# Tuning a nanobody against ribonuclease VapC

The target is ribonuclease VapC from a Solirubrobacterales bacterium.

Target sequence: MTIVLDAWAVTALFGDEHAADRVERALEEEDAVVSWINLGESFYNAIRRRGRKAADAALRSLLPLVEAETPDPPLVLAAAALKAEHRLSYAGAFCVATAQRHRAPLWTGDPEIIALGDLVEVVDLR

Starting nanobody, numbered sequentially along the chain: QVQLVESGGGLVQAGGSLRLSCAASGSISFIIGMGWYRQAPGKQRELVAAIALLKRLVYADSVKGRFTISRDNAKNTVYLQMNSLKPGDTAVYYCNLEHDRNKEIYDYWGQGTQVTVSS

Predicted complex (target, then binder):
Amino acid sequence: MTIVLDAWAVTALFGDEHAADRVERALEEEDAVVSWINLGESFYNAIRRRGRKAADAALRSLLPLVEAETPDPPLVLAAAALKAEHRLSYAGAFCVATAQRHRAPLWTGDPEIIALGDLVEVVDLR
Amino acid sequence: QVQLVESGGGLVQAGGSLRLSCAASGSISFIIGMGWYRQAPGKQRELVAAIALLKRLVYADSVKGRFTISRDNAKNTVYLQMNSLKPGDTAVYYCNLEHDRNKEIYDYWGQGTQVTVSS
């Protein structure tokens, strides 16, 4: 089945032990999609936390395991509308819009996105 | 800080098999990768096989299909199953662990274990 990961889920792979196990298993069992916007967000968080070389290594290992998507203009505008209408970050709006396009559950531990369960099916990784 | 203990080397006839083990202990932080390198006399040390983050496997072309790397995360131990050994596989095999600690990358090496493949 297709699932969508946000930056919280991707970041968890390289830090939080219990959420990391769930996401790693999902990468093995599901078809994981991640917007490049959210990959970029997780990447700069990884640089801040562990430095550039470790962040590069993490991304190199992750990319073969996911479908990384570059947002097209309609997705950008869908994300913008979500940002205007709801309390979430612009980067968070991209993962919600991505999940809506795929009609797929969004895996996250971000409280702002979890609160939007009426817009998209959410799997709470907390 | 980190100690690597290798075992399983020895003398084997061509076509035979060996299994190398490397156990890591000490102050291990965020492991980037673990693996095996080898060095034959007069040659530079070369990568044989490694397990990177998210179980990404890397093999030297010369060993693909014959060697299998695996890892037991609970024991911080990496294994190299070496099948269909050839005299050209004769070398000292070194375990390597790479980890990130305080935003710095550190490499650790075992003392090496001799593998000798006779024809």

All structures and binding effects here are a prediction model's estimates, and none has been measured.

## K55H

With K55H in CDR2, the nanobody is far less likely to bind, by the model. Its K55 only grazes the target's E24 and E28, yet the mutant has no reliable placement on VapC. Histidine is shorter and mostly uncharged, so it may lose an attraction to those acids, though such faint contacts hardly explain so large a drop. The starting design remains the incumbent.

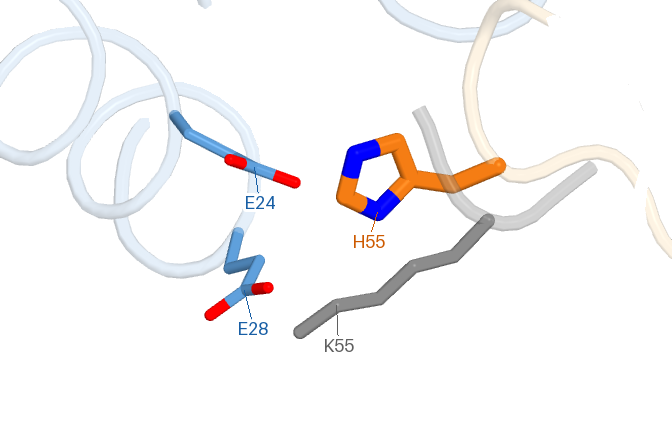
K55H laid onto the earlier design's pose near target E24 and E28, with the old side chain gray, the new one orange and target residues blue. Each close-up shows one of several predicted models, with close polar atoms joined by dashes; the text counts only contacts that most of the models share.

## F30W

The model rates F30W, in CDR1, as more likely to bind. The original phenylalanine rests against the target's F14 and R50. Tryptophan keeps both, reaches the target's A54 and forms a hydrogen bond to the backbone of F14. Its larger ring system, which carries an NH donor that phenylalanine lacks, probably accounts for the gain. This mutant becomes the incumbent.

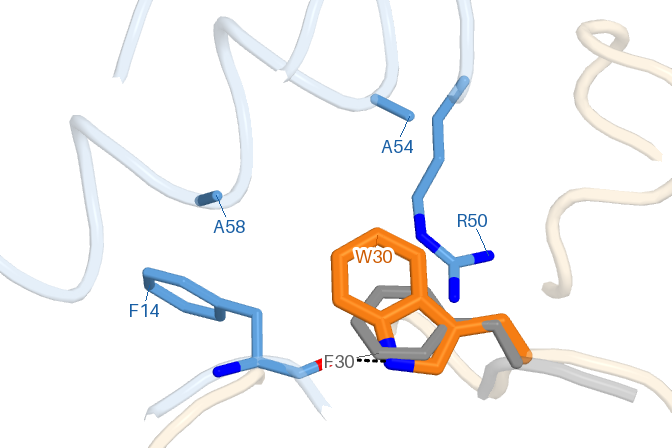
F30W with target F14, R50, A54 and A58.

## L54V

Substituting L54V in CDR2 makes predicted binding far less likely. The nanobody's leucine nestles among the target's L13, F14, S61, L62 and L65, a largely hydrophobic patch on its helices. With valine, the model cannot settle on a complex. The shorter side chain, branched next to the backbone, presumably fills that space poorly.

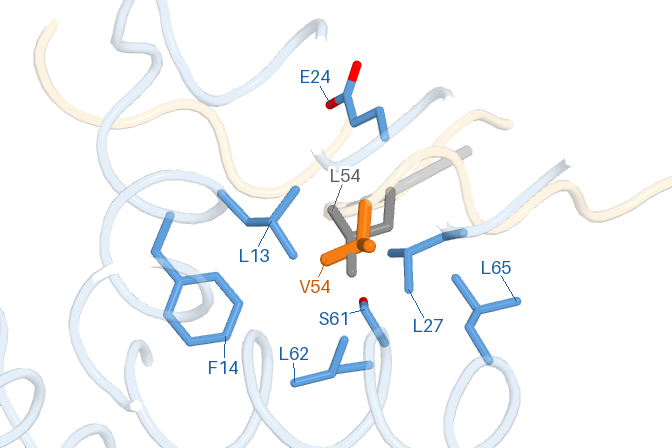
L54V with target L13, F14, E24, L27, S61, L62 and L65.

## W30T

W30T leaves the nanobody much less likely to bind in the model. The incumbent's tryptophan lies against the target's F14, R50 and A54 and donates a hydrogen bond to the F14 backbone, while the threonine mutant yields no dependable pose. Since phenylalanine is workable here too, the likeliest problem is the loss of a broad aromatic surface.

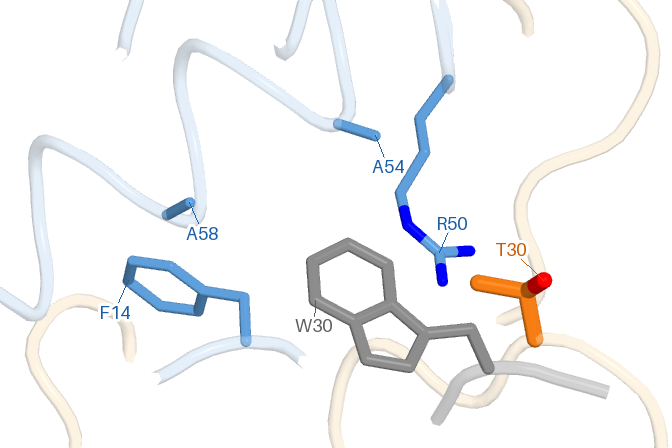
W30T laid onto the earlier design's pose, with target F14, R50, A54 and A58.

## A52K

A52K, in CDR2, is more likely to bind than the incumbent, according to the model. Alanine and lysine alike merely brush the target's S61, so the contacts do not explain the improvement. The substitution is carried forward, making F30W/A52K the incumbent.

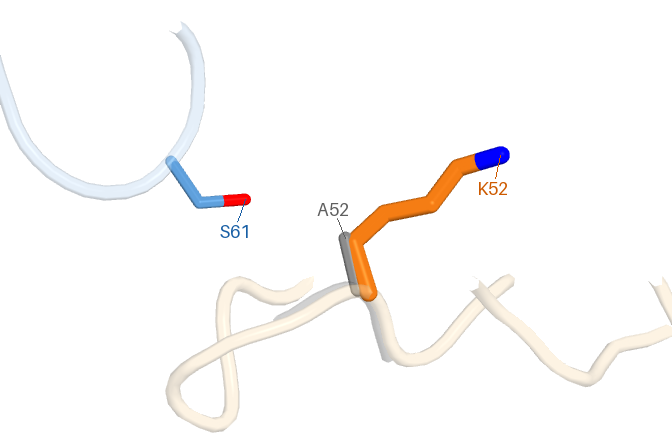
A52K beside target S61.

## L53Q

The predicted chance of binding falls with L53Q. This CDR2 leucine lies across the target's F14, A57 and A58, and its backbone forms a hydrogen bond with the target's S61. Glutamine retains that bond and the F14 contact but lets go of the alanines, and the nanobody's neighboring L54 loses its packing against S61. A polar amide seems a poor partner for a surface of methyl groups.

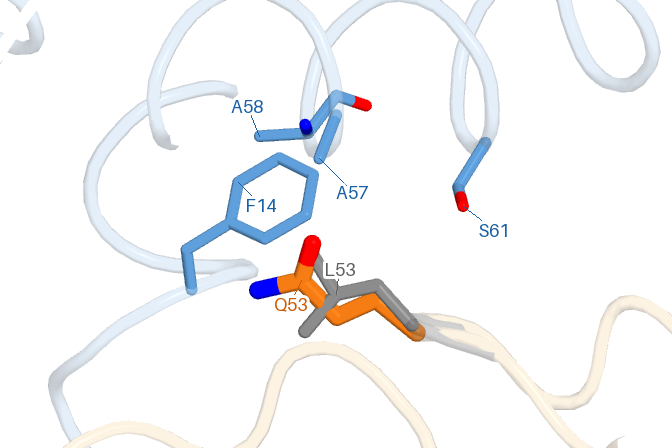
L53Q with target F14, A57, A58 and S61.

## L54M

By the model, L54M is far less likely to bind. Leucine's fit against the target's L13, F14, S61, L62 and L65 gives way to a complex too uncertain to interpret. Methionine is hydrophobic and similar in volume, but it is longer, unbranched and more flexible. That suggests this patch is sensitive to shape as well as greasiness.

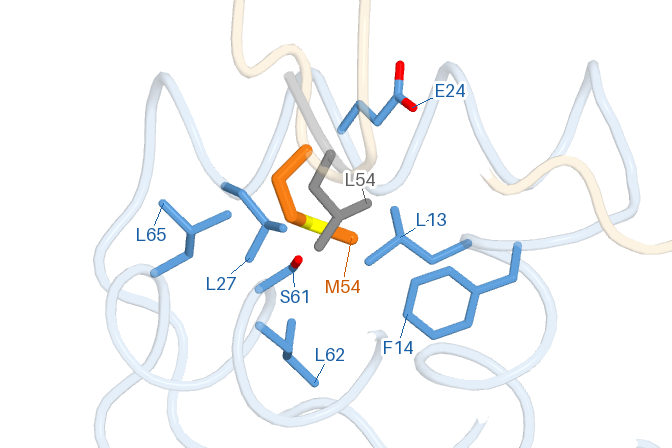
L54M with target L13, F14, E24, L27, S61, L62 and L65.

## L54S

For L54S, the modelled likelihood of binding drops steeply. No trustworthy pose emerges once serine replaces the leucine that covers the target's L13, F14, L62 and L65. A small polar side chain would leave much of that nonpolar surface uncovered and offer it a hydroxyl it has little use for.

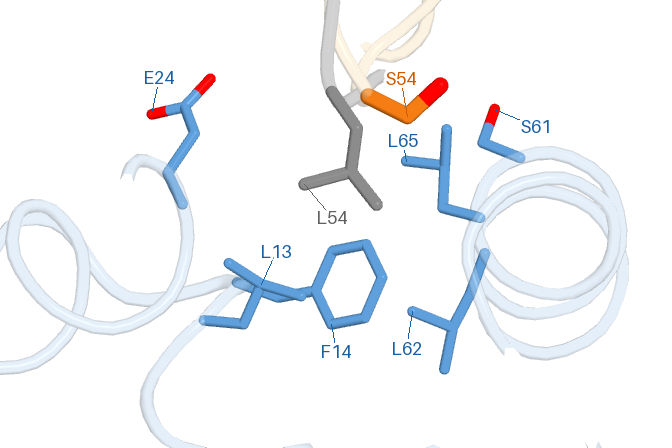
L54S laid onto the earlier design's pose, with target L13, F14, E24, S61, L62 and L65.

## L54I

The L54I mutant comes out less likely to bind in the prediction. Isoleucine touches the same target residues as leucine, namely L13, F14, S61, L62 and L65, so no lost contact accounts for the result. The two are isomers, and moving the branch toward the backbone may make the fit less snug. The penalty is milder than with methionine or serine, but leucine stays.

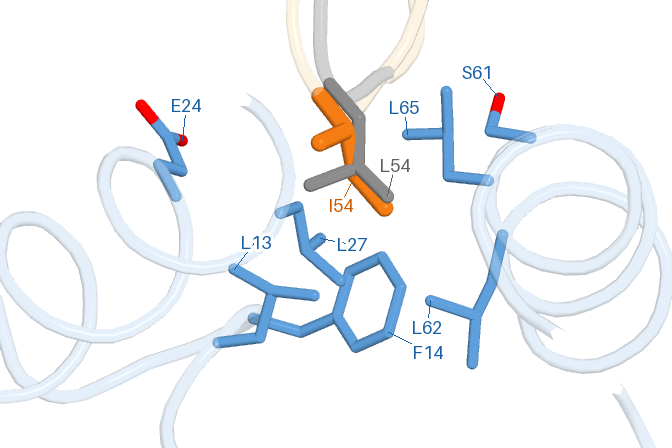
L54I with target L13, F14, E24, L27, S61, L62 and L65.

## I105F

In CDR3, I105F makes the nanobody less likely to bind, as the model sees it. Both side chains lean on the target's K53, so the ring finds no new partner. Meanwhile, the nanobody's W30 loses its hydrogen bond to the backbone of the target's F14. The bulkier residue may shift the binder enough to disturb a contact made by another loop.

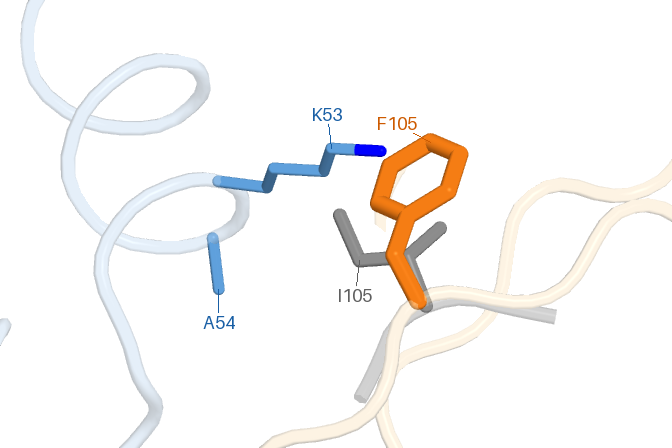
I105F with target K53 and A54.

## D100E

Predicted binding becomes more likely with D100E in CDR3. The incumbent's aspartate sits against the target's R50 and A54 but lacks the salt bridge to R50 seen in the starting design. Glutamate keeps the packing and restores the bridge, and the nanobody's I32 gains a contact with the target's A57. The extra methylene plausibly lets the carboxylate reach the arginine more comfortably. F30W/A52K/D100E takes over as the incumbent.

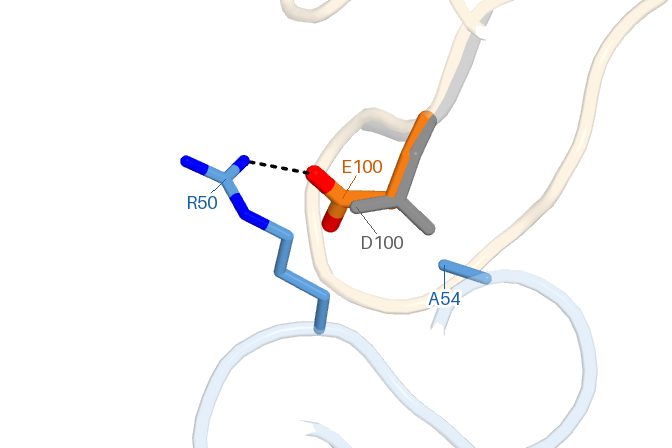
D100E with target R50 and A54.

## E100L

The model finds E100L far less likely to bind. Glutamate packs against the target's R50 and A54 and pairs with the arginine's charge, whereas the leucine mutant cannot be placed with any certainty. Aspartate gives a usable complex even without a salt bridge, so the inference is that negative charge near R50 matters, with a well-formed bridge as a further benefit.

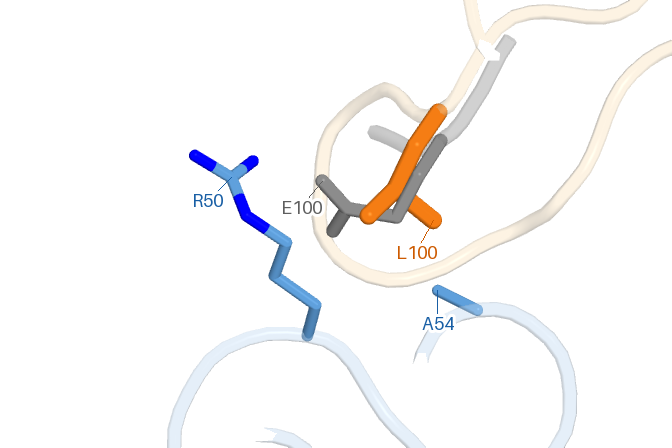
E100L laid onto the earlier design's pose, with target R50 and A54.

## L54V

Tried again, now alongside A52K and D100E, L54V is less likely to bind than the incumbent, by the model. This time there is a pose to read. Valine still touches the target's L13, F14, S61 and L65 but falls short of L62. The nanobody's L53 loses both its contact with the target's A57 and its backbone hydrogen bond to S61.

The nanobody's K55 now packs against the target's E24, and its R56 no longer crowds the like-charged target R60, but these changes evidently do not compensate. The improved background may cushion the substitution, while the shorter side chain still appears to unsettle CDR2.

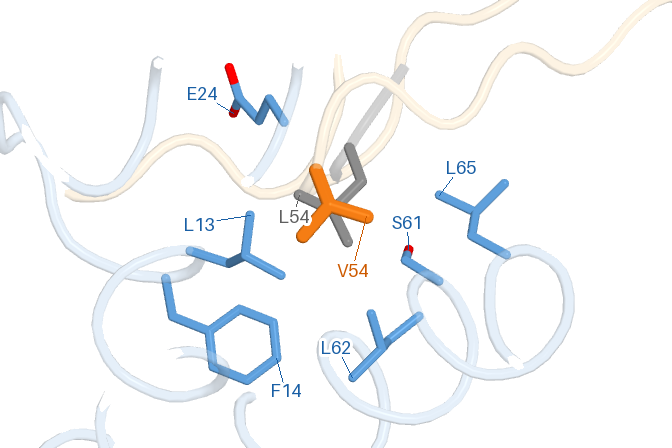
L54V with target L13, F14, E24, S61, L62 and L65.

## I32R

With I32R in CDR1, binding is predicted to be much less likely. Isoleucine sits against the target's A54 and A57, and the arginine mutant has no convincing pose. A long, charged side chain is probably hard to accommodate against these small nonpolar residues, especially with the target's positive K53 nearby.

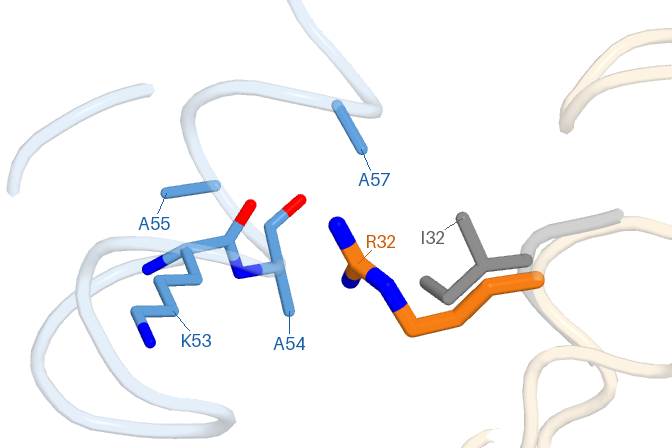
I32R laid onto the earlier design's pose, with target K53, A54, A55 and A57.

## I105L

I105L is less likely to bind, in the model's estimate. Leucine preserves the incumbent's contacts with the target's K53 and A54, but the nanobody's L53 slips away from the target's A57. As with phenylalanine at this position, the visible loss is in another loop, which hints that isoleucine's shape helps seat the whole binder.

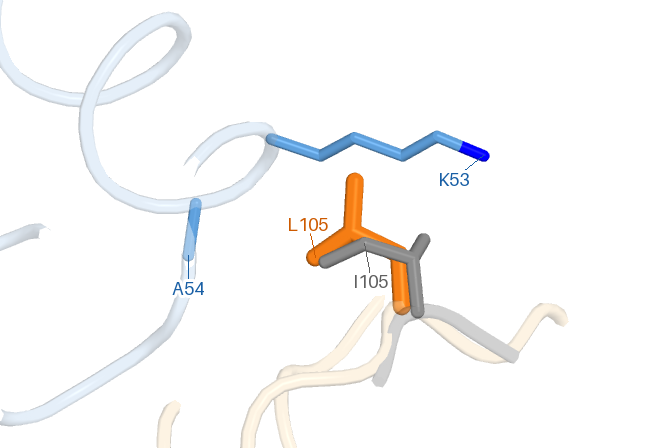
I105L with target K53 and A54.

## L54E

Substituting L54E makes the nanobody far less likely to bind, going by the model. Where leucine fits against the target's L13, F14, S61, L62 and L65, glutamate produces no credible complex. Burying a carboxylate there would probably strip away its water without supplying a positive partner.

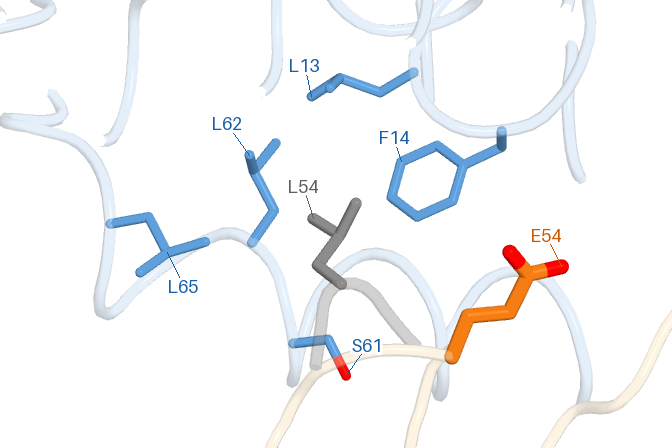
L54E laid onto the earlier design's pose, with target L13, F14, S61, L62 and L65.

## The resulting design

The best design overall is F30W/A52K/D100E. The model rates it far more likely to bind than the starting nanobody and is confident of its interface.

Final sequence: QVQLVESGGGLVQAGGSLRLSCAASGSISWIIGMGWYRQAPGKQRELVAAIKLLKRLVYADSVKGRFTISRDNAKNTVYLQMNSLKPGDTAVYYCNLEHERNKEIYDYWGQGTQVTVSS

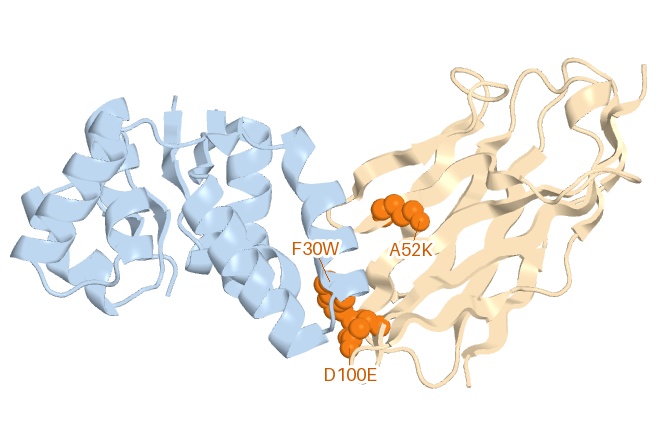
The whole final complex, with the target pale blue, the binder pale orange and the side chains that differ from the start as orange spheres.

## What VapC wants from a binder

The predictions favor closely fitted hydrophobic side chains on VapC's helices. The nanobody's position 54 needs leucine against the target's L13, F14, L62 and L65, and every alternative tried fares worse. Its L53 and I32 cover the neighboring target alanines, A54, A57 and A58. Position 30 does best with tryptophan, which both packs against the target's F14 and hydrogen bonds to its backbone.

Along the target's basic stretch, the model prefers an acid at nanobody position 100, ideally glutamate, to pair with R50, and isoleucine at 105 against K53 and A54. Lysine is favored at nanobody positions 52 and 55, for reasons the contacts leave unclear. The nanobody's R56 hydrogen bonds to the target's S61, and its K103 to the backbone of the target's R48, though neither is tested by substitution.

The predictions argue against polar or charged side chains at nanobody positions 32, 53 and 54, a small residue at 30, and losing the acid at 100. Even conservative hydrophobic swaps at 54 and 105 reduce the predicted chance of binding, so at those positions shape appears to matter along with chemistry.